The starting design is a 63-residue minibinder that rests two helices against a rhodanese domain-containing protein from Emiliania huxleyi. Every structure and binding outcome here comes from computer models of the complex, not from measurement.

Target sequence: MVVASAPPPPLLPPHLEDLREELESGEAQLFDVREPGEAAMGMLRSADLVPLSALERGLQKAQIVERYPQVDPARLTYVHCAAGIRVHPATALLQQAGFERVVPLQEGYAALLQYGFEPKEEE

Starting design: QSLSRREKEELRPILKRILPVLESEIMEVLRIILSGKASPADEERRSELSNAIYSVQKAIAAL

Modelled complex:
Amino acid sequence: MVVASAPPPPLLPPHLEDLREELESGEAQLFDVREPGEAAMGMLRSADLVPLSALERGLQKAQIVERYPQVDPARLTYVHCAAGIRVHPATALLQQAGFERVVPLQEGYAALLQYGFEPKEEE
Amino acid sequence: QSLSRREKEELRPILKRILPVLESEIMEVLRIILSGKASPADEERRSELSNAIYSVQKAIAAL
Repeated sequence: MVVASAPPPPLLPPHLEDLREELESGEAQLFDVREPGEAAMGMLRSADLVPLSALERGLQKAQIVERYPQVDPARLTYVHCAAGIRVHPATALLQQAGFERVVPLQEGYAALLQYGFEPKEEE
Repeated sequence: QSLSRREKEELRPILKRILPVLESEIMEVLRIILSGKASPADEERRSELSNAIYSVQKAIAAL
């Protein structure tokens, strides 16, 4: 008789469970390495935008911290993109730029939303 | 608690030598995928390499 309209939330794979816990605790930080046009259509609440194109032009840790003062180059840093491809060159470039602990995610923006990571509120 | 300082110092360079091999392999597979000619085996290989790279980077980060 009671309408059960909502499915249960999806179970997180262990690595995404870790990601959620580490972001919530402040133990980790998350970079979105997509381009600004993609990010304008939506970003994860926990992510800071660090476009691969900017990394390719030589963006360094000091410039990233200047834009995002809460970022710590020594903090565990996850990276995501749209499809799990751009994260690989982005990881290498972030490490060259002085980020010590960089972990690429296979899951992109849409997949992370589908797993329940929240989008950024505009304004 | 689990690994001594000496064990961490021995492990870190081994893990760091593994990464370039994995990174070279995933970049090659991604090149095939981006060409539009990926087989199901290529996509499985990408996933395996992604998981391996994730695990190695997480391990290094914990040392």

On the binder's first helix, I26 lies against target H88, while L30 and L34 meet target I85. On the second, R46 and S50 reach target Q106, and I53, Y54 and Q57 cover the target strand carrying V103 and P104. Binder K58 pairs with target E22, and binder A61 meets target R101. Each variant is compared with the parent sequence, the best design up to that point.

## Position 58

What does K58M do to the binder?

Prediction: A large loss, with no reliable model of the complex. The lysine forms a salt bridge with target E22, hydrogen-bonds to Y78 and lies against V103. Methionine has similar reach but no charged tip, so the polar contacts probably matter.

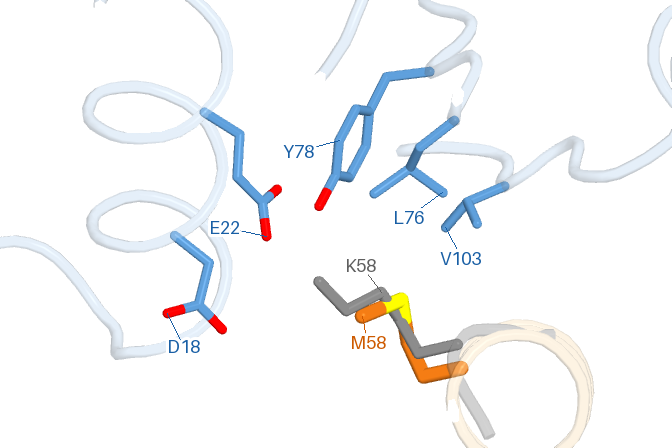
K58M beside target D18, E22, Y78 and V103, with the old side chain gray, the new one orange and target residues blue. Here and below, any dashes link polar atoms that lie close in one sampled model; the text goes by what most predictions agree on, which may be fewer bonds.

## Position 46

How does the binder respond to R46Y?

Prediction: Binding is predicted to weaken sharply, and the binder finds no convincing placement. The flexible arginine hydrogen-bonds to target Q106, an interaction that a stiffer tyrosine may be unable to reproduce.

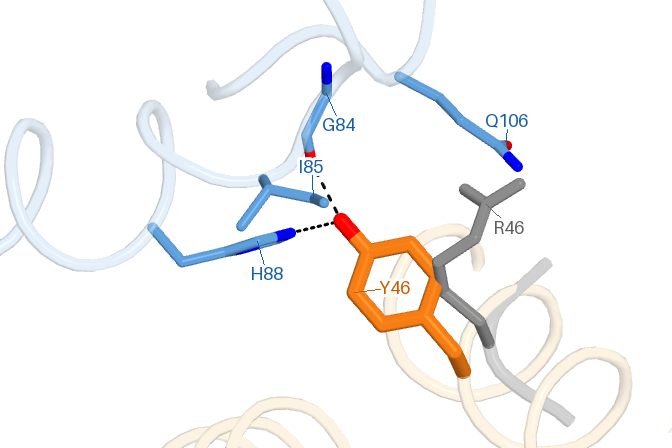
R46Y with target I85, H88 and Q106.

## Position 50

What happens with S50A?

Prediction: A loss. Alanine touches target Q106 just as serine does, and binder N51 even gains a hydrogen bond to it. The serine hydroxyl may suit this polar neighbor, but the contacts do not explain the result.

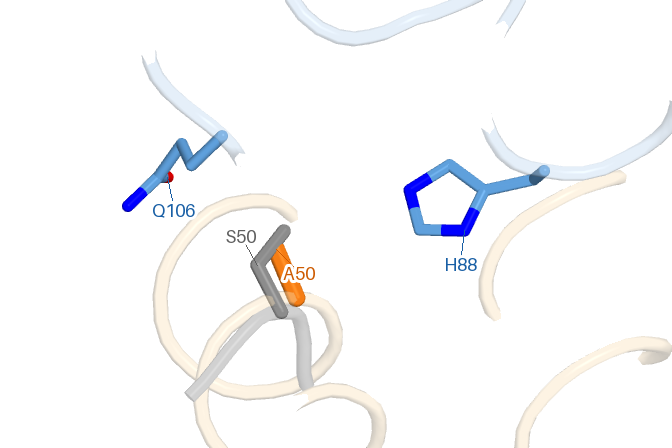
S50A near target H88 and Q106.

## Position 30

What is the effect of L30P in the first helix?

Prediction: The change is predicted to weaken binding. Proline still meets target I85, but binder L34 no longer does, despite new contacts from binder M27 and S47. Proline lacks the backbone NH that helices rely on and may distort this stretch.

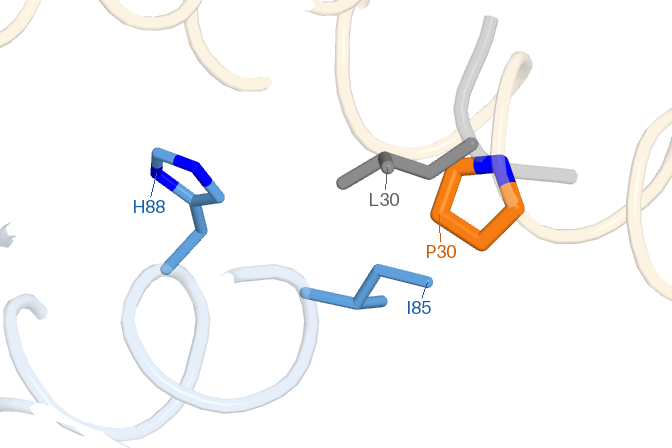
L30P beside target I85 and H88.

## Positions 26, 54, 57 and 61

How does I26L/Y54R/Q57M/A61D fare?

Prediction: A large loss, leaving the binding arrangement uncertain. The variant replaces the tyrosine against target H15 and V103, removes the glutamine that hydrogen-bonds to Q95, and alters the residues facing H88 and R101. No one change can be singled out.

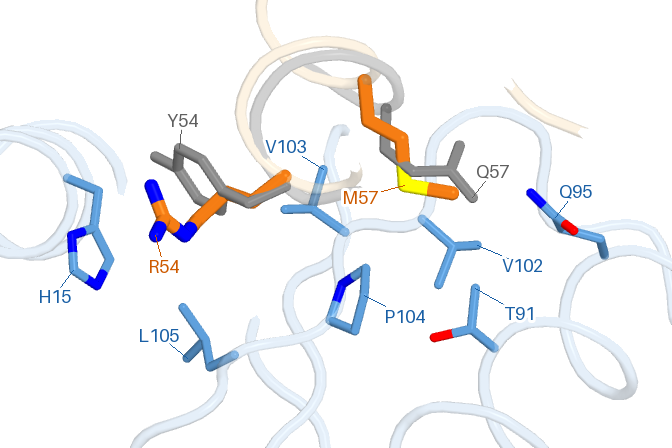
Q57M and Y54R with target H15, Q95, V103 and P104.

## Position 51

Does N51K make a difference?

Prediction: Binding is predicted to stay about the same. Neither asparagine nor lysine holds a lasting contact with the target, which likely explains why the added charge is tolerated. The parent sequence keeps N51.

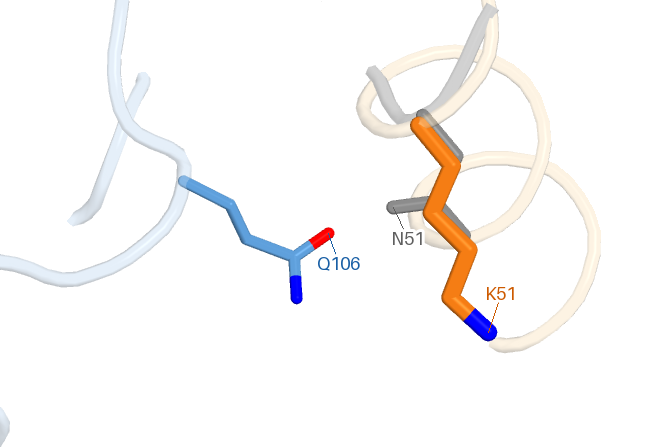
N51K near target Q106.

## Positions 26, 30, 46 and 50

What comes of I26K/L30M/R46K/S50A?

Prediction: The set is predicted to weaken binding greatly, and no dependable complex emerges. It puts a charge where isoleucine meets target H88 and alters side chains facing I85 and Q106. S50A is unfavorable alone, but its share here is unknown.

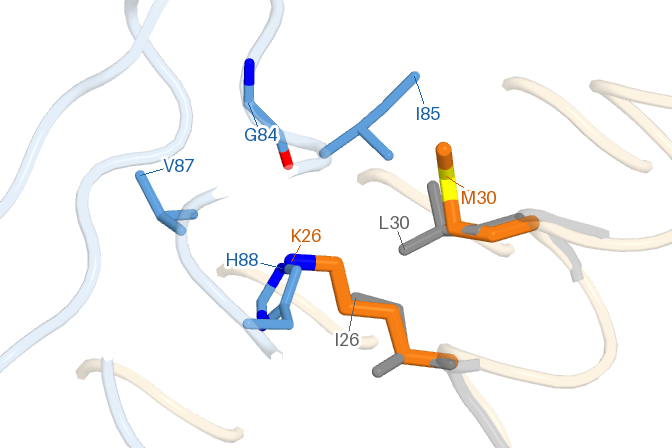
L30M and I26K with target G84, I85 and H88.

## Positions 19, 30, 51 and 57

Where does L19A/L30F/N51K/Q57R lead?

Prediction: A gain, and all four changes enter the parent sequence. F30 touches target G84 as well as I85. R57 preserves glutamine's hydrogen bond to Q95 and its packing against V103 and P104, while extending to T91. Binder M27 also settles against target I85 and P89.

Positions 19 and 51 have no stable target contact before or after. Broader coverage at 30 and 57 is a plausible explanation, though neither change is tested alone.

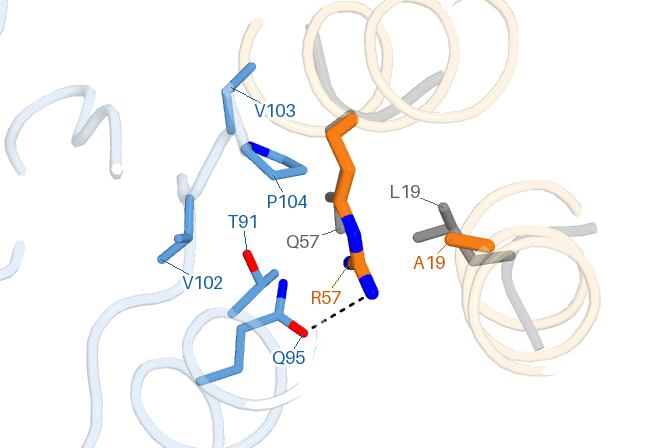
Q57R and L19A, with target T91, Q95, V103 and P104.

## Position 54

How does Y54L affect the interface?

Prediction: A large loss. Tyrosine spans target H15 and V103, whereas leucine reaches only H15. A new salt bridge from binder K58 to target D18 does not compensate, suggesting that the ring's reach is valuable.

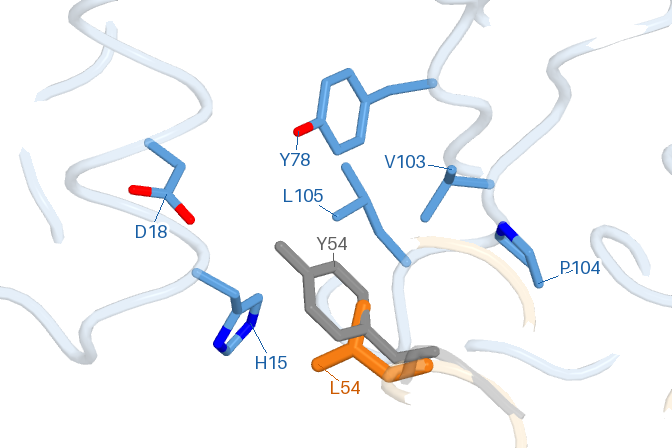
Y54L with target H15, D18 and V103.

## Position 46 in a new setting

What does R46Y do in the current parent sequence?

Prediction: It is predicted to weaken binding. Here arginine only grazes target Q106, while tyrosine hydrogen-bonds to the I85 backbone and lies against I85 and H88. Other contacts form too, but binder M27 and L34 lose target I85, and binder R57 loses T91. The ring may win its place at the expense of existing packing.

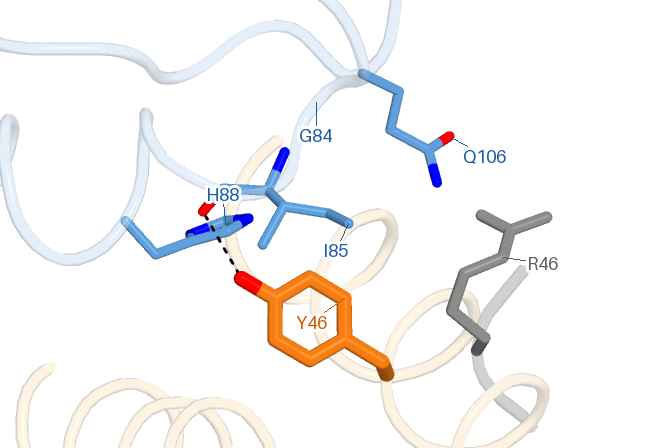
R46Y among target G84, I85, H88 and Q106.

## Positions 53, 54, 57 and 58

What follows from I53V/Y54R/R57Y/K58R?

Prediction: A large loss, with no trustworthy bound structure. These residues together cover target V103 and P104 and make polar contacts with Q95, E22 and Y78. Position 58 stays positive, but that does not rescue the set, and the individual effects cannot be separated.

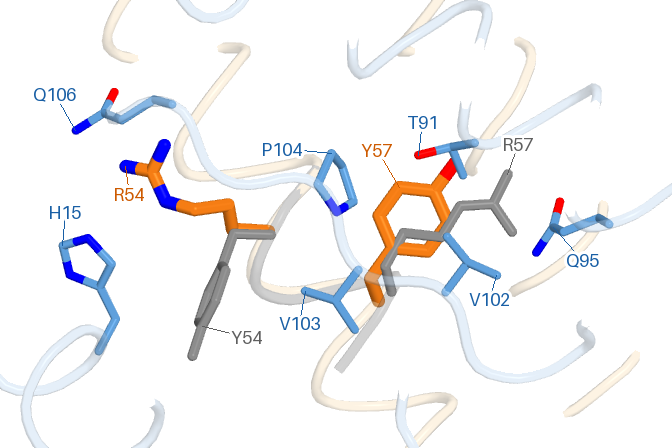
R57Y and Y54R with target H15, Q95, V103 and P104.

## Position 57

What is the result of R57W?

Prediction: The change is predicted to strengthen binding, and W57 joins the parent sequence. Tryptophan gives up arginine's hydrogen bond to target Q95 but packs against it, along with T91, V103 and P104. Its broad ring probably suits this largely nonpolar patch. Elsewhere, binder E23 gains a hydrogen bond and packing with target H88, while binder K58 loses touch with V103.

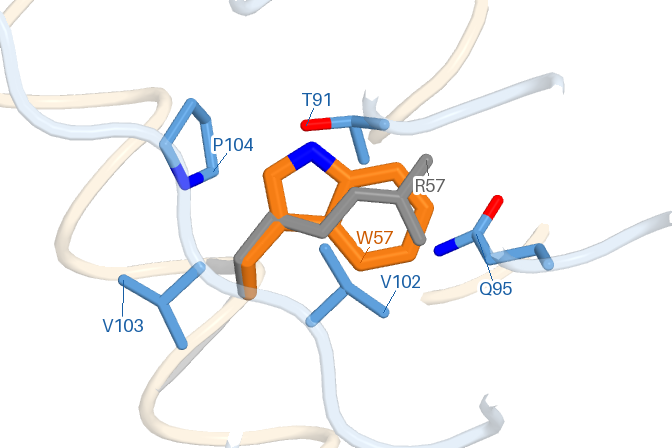
R57W with target T91, Q95, V103 and P104.

## Position 57 again

And what about W57V?

Prediction: A large loss, and the model cannot place the binder with confidence. Valine is nonpolar but probably too short to span target T91, Q95, V103 and P104. Glutamine and arginine both support a modelled complex, so reach seems to matter more than hydrophobicity alone.

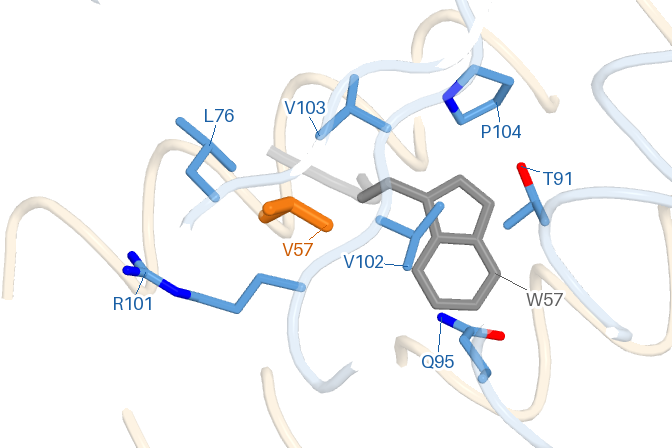
W57V with target T91, Q95, V103 and P104.

## Positions 26, 54, 58 and 61

How does I26Y/Y54L/K58W/A61D compare?

Prediction: Binding is predicted to weaken greatly, with no clear docking position. The variant repeats Y54L, costly by itself earlier, and removes the lysine that now pairs with target D18 and E22. The changes facing H88 and R101 may also contribute.

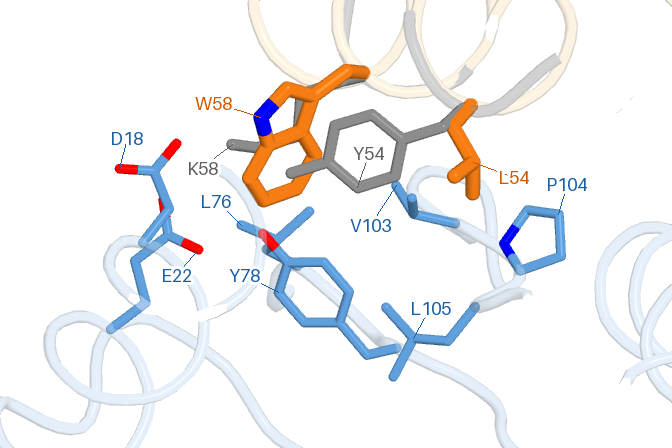
Y54L and K58W with target D18, E22, Y78 and V103.

## Positions 26, 30, 56 and 57

What does I26L/F30E/V56T/W57R bring?

Prediction: A large loss, without a credible complex. Glutamate replaces the ring against target I85 and H88, and W57R reverses an earlier predicted gain. Both are plausible causes, though I26 also touches H88. V56 has no consistent target contact.

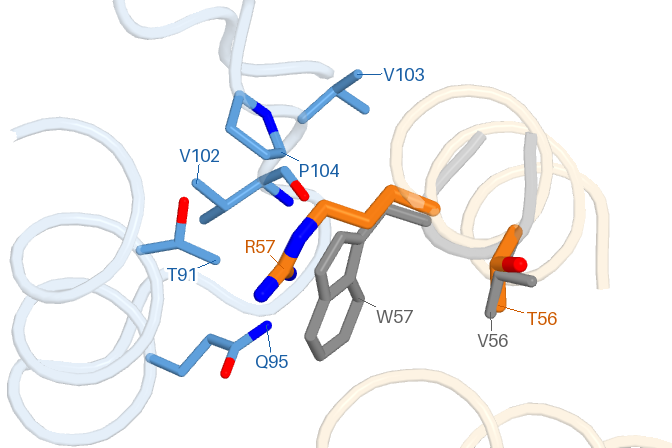
W57R and V56T, with target T91, Q95, V103 and P104.

## Position 50 again

How does S50F play out?

Prediction: It is predicted to weaken binding markedly. Serine touches only target Q106, while phenylalanine also reaches H88, P104 and L105. Crowding is possible, but the contacts leave the loss unexplained, and touching more of the target is no guarantee of improvement.

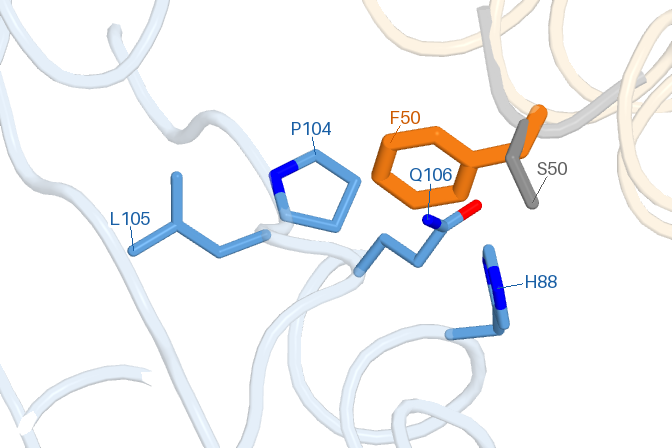
S50F with target H88, P104, L105 and Q106.

## Positions 26, 46, 58 and 61

What happens with I26Y/R46Y/K58I/A61Y?

Prediction: A large loss, with the binder's placement unresolved. Isoleucine cannot make lysine's salt bridges to target D18 and E22, and R46Y is unfavorable in both earlier settings. Tyrosines also add bulk beside target H88 and R101, so the cause is not isolated.

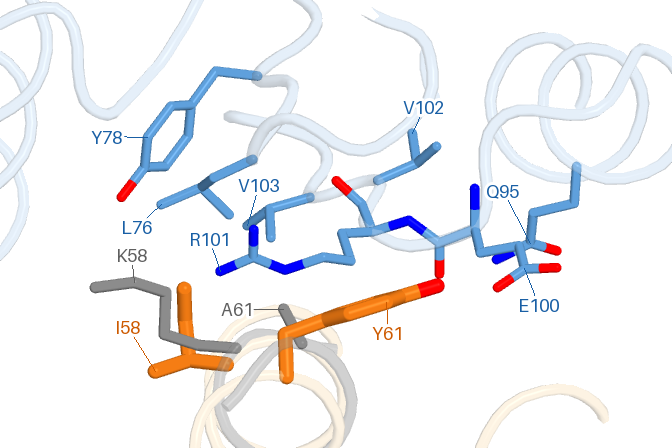
K58I and A61Y with target Y78, R101 and V103.

## The final design

The best design carries L19A/L30F/N51K/Q57W. Its interface is modelled with confidence and represents a large predicted gain over the start.

Final sequence: QSLSRREKEELRPILKRIAPVLESEIMEVFRIILSGKASPADEERRSELSKAIYSVWKAIAAL

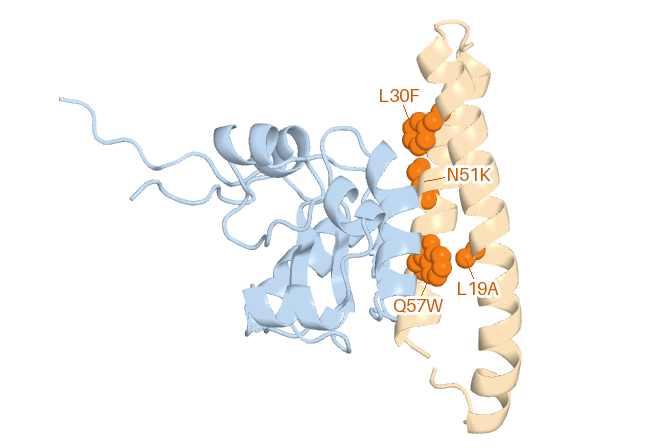
The final complex, with the target pale blue, the binder pale orange and side chains that differ from the start as orange spheres.

## What the target wants

On the binder's second helix, the predictions favor a broad tryptophan at 57 over target T91, Q95, V103 and P104, a tyrosine at 54 spanning H15 and V103, and a lysine at 58 meeting D18, E22 and Y78. Serine at 50, beside target Q106, does better than either alanine or phenylalanine.

The best model also covers target I85, H88 and P89 with the binder's nonpolar I26, M27, F30, L34 and I53. Binder E23 hydrogen-bonds to H88, and A61 makes a backbone hydrogen bond with target R101. These side-chain preferences are less certain, since single changes do not establish them.

The predictions argue against proline at 30, tyrosine at 46, leucine at 54, a short side chain at 57 and removal of the positive charge at 58.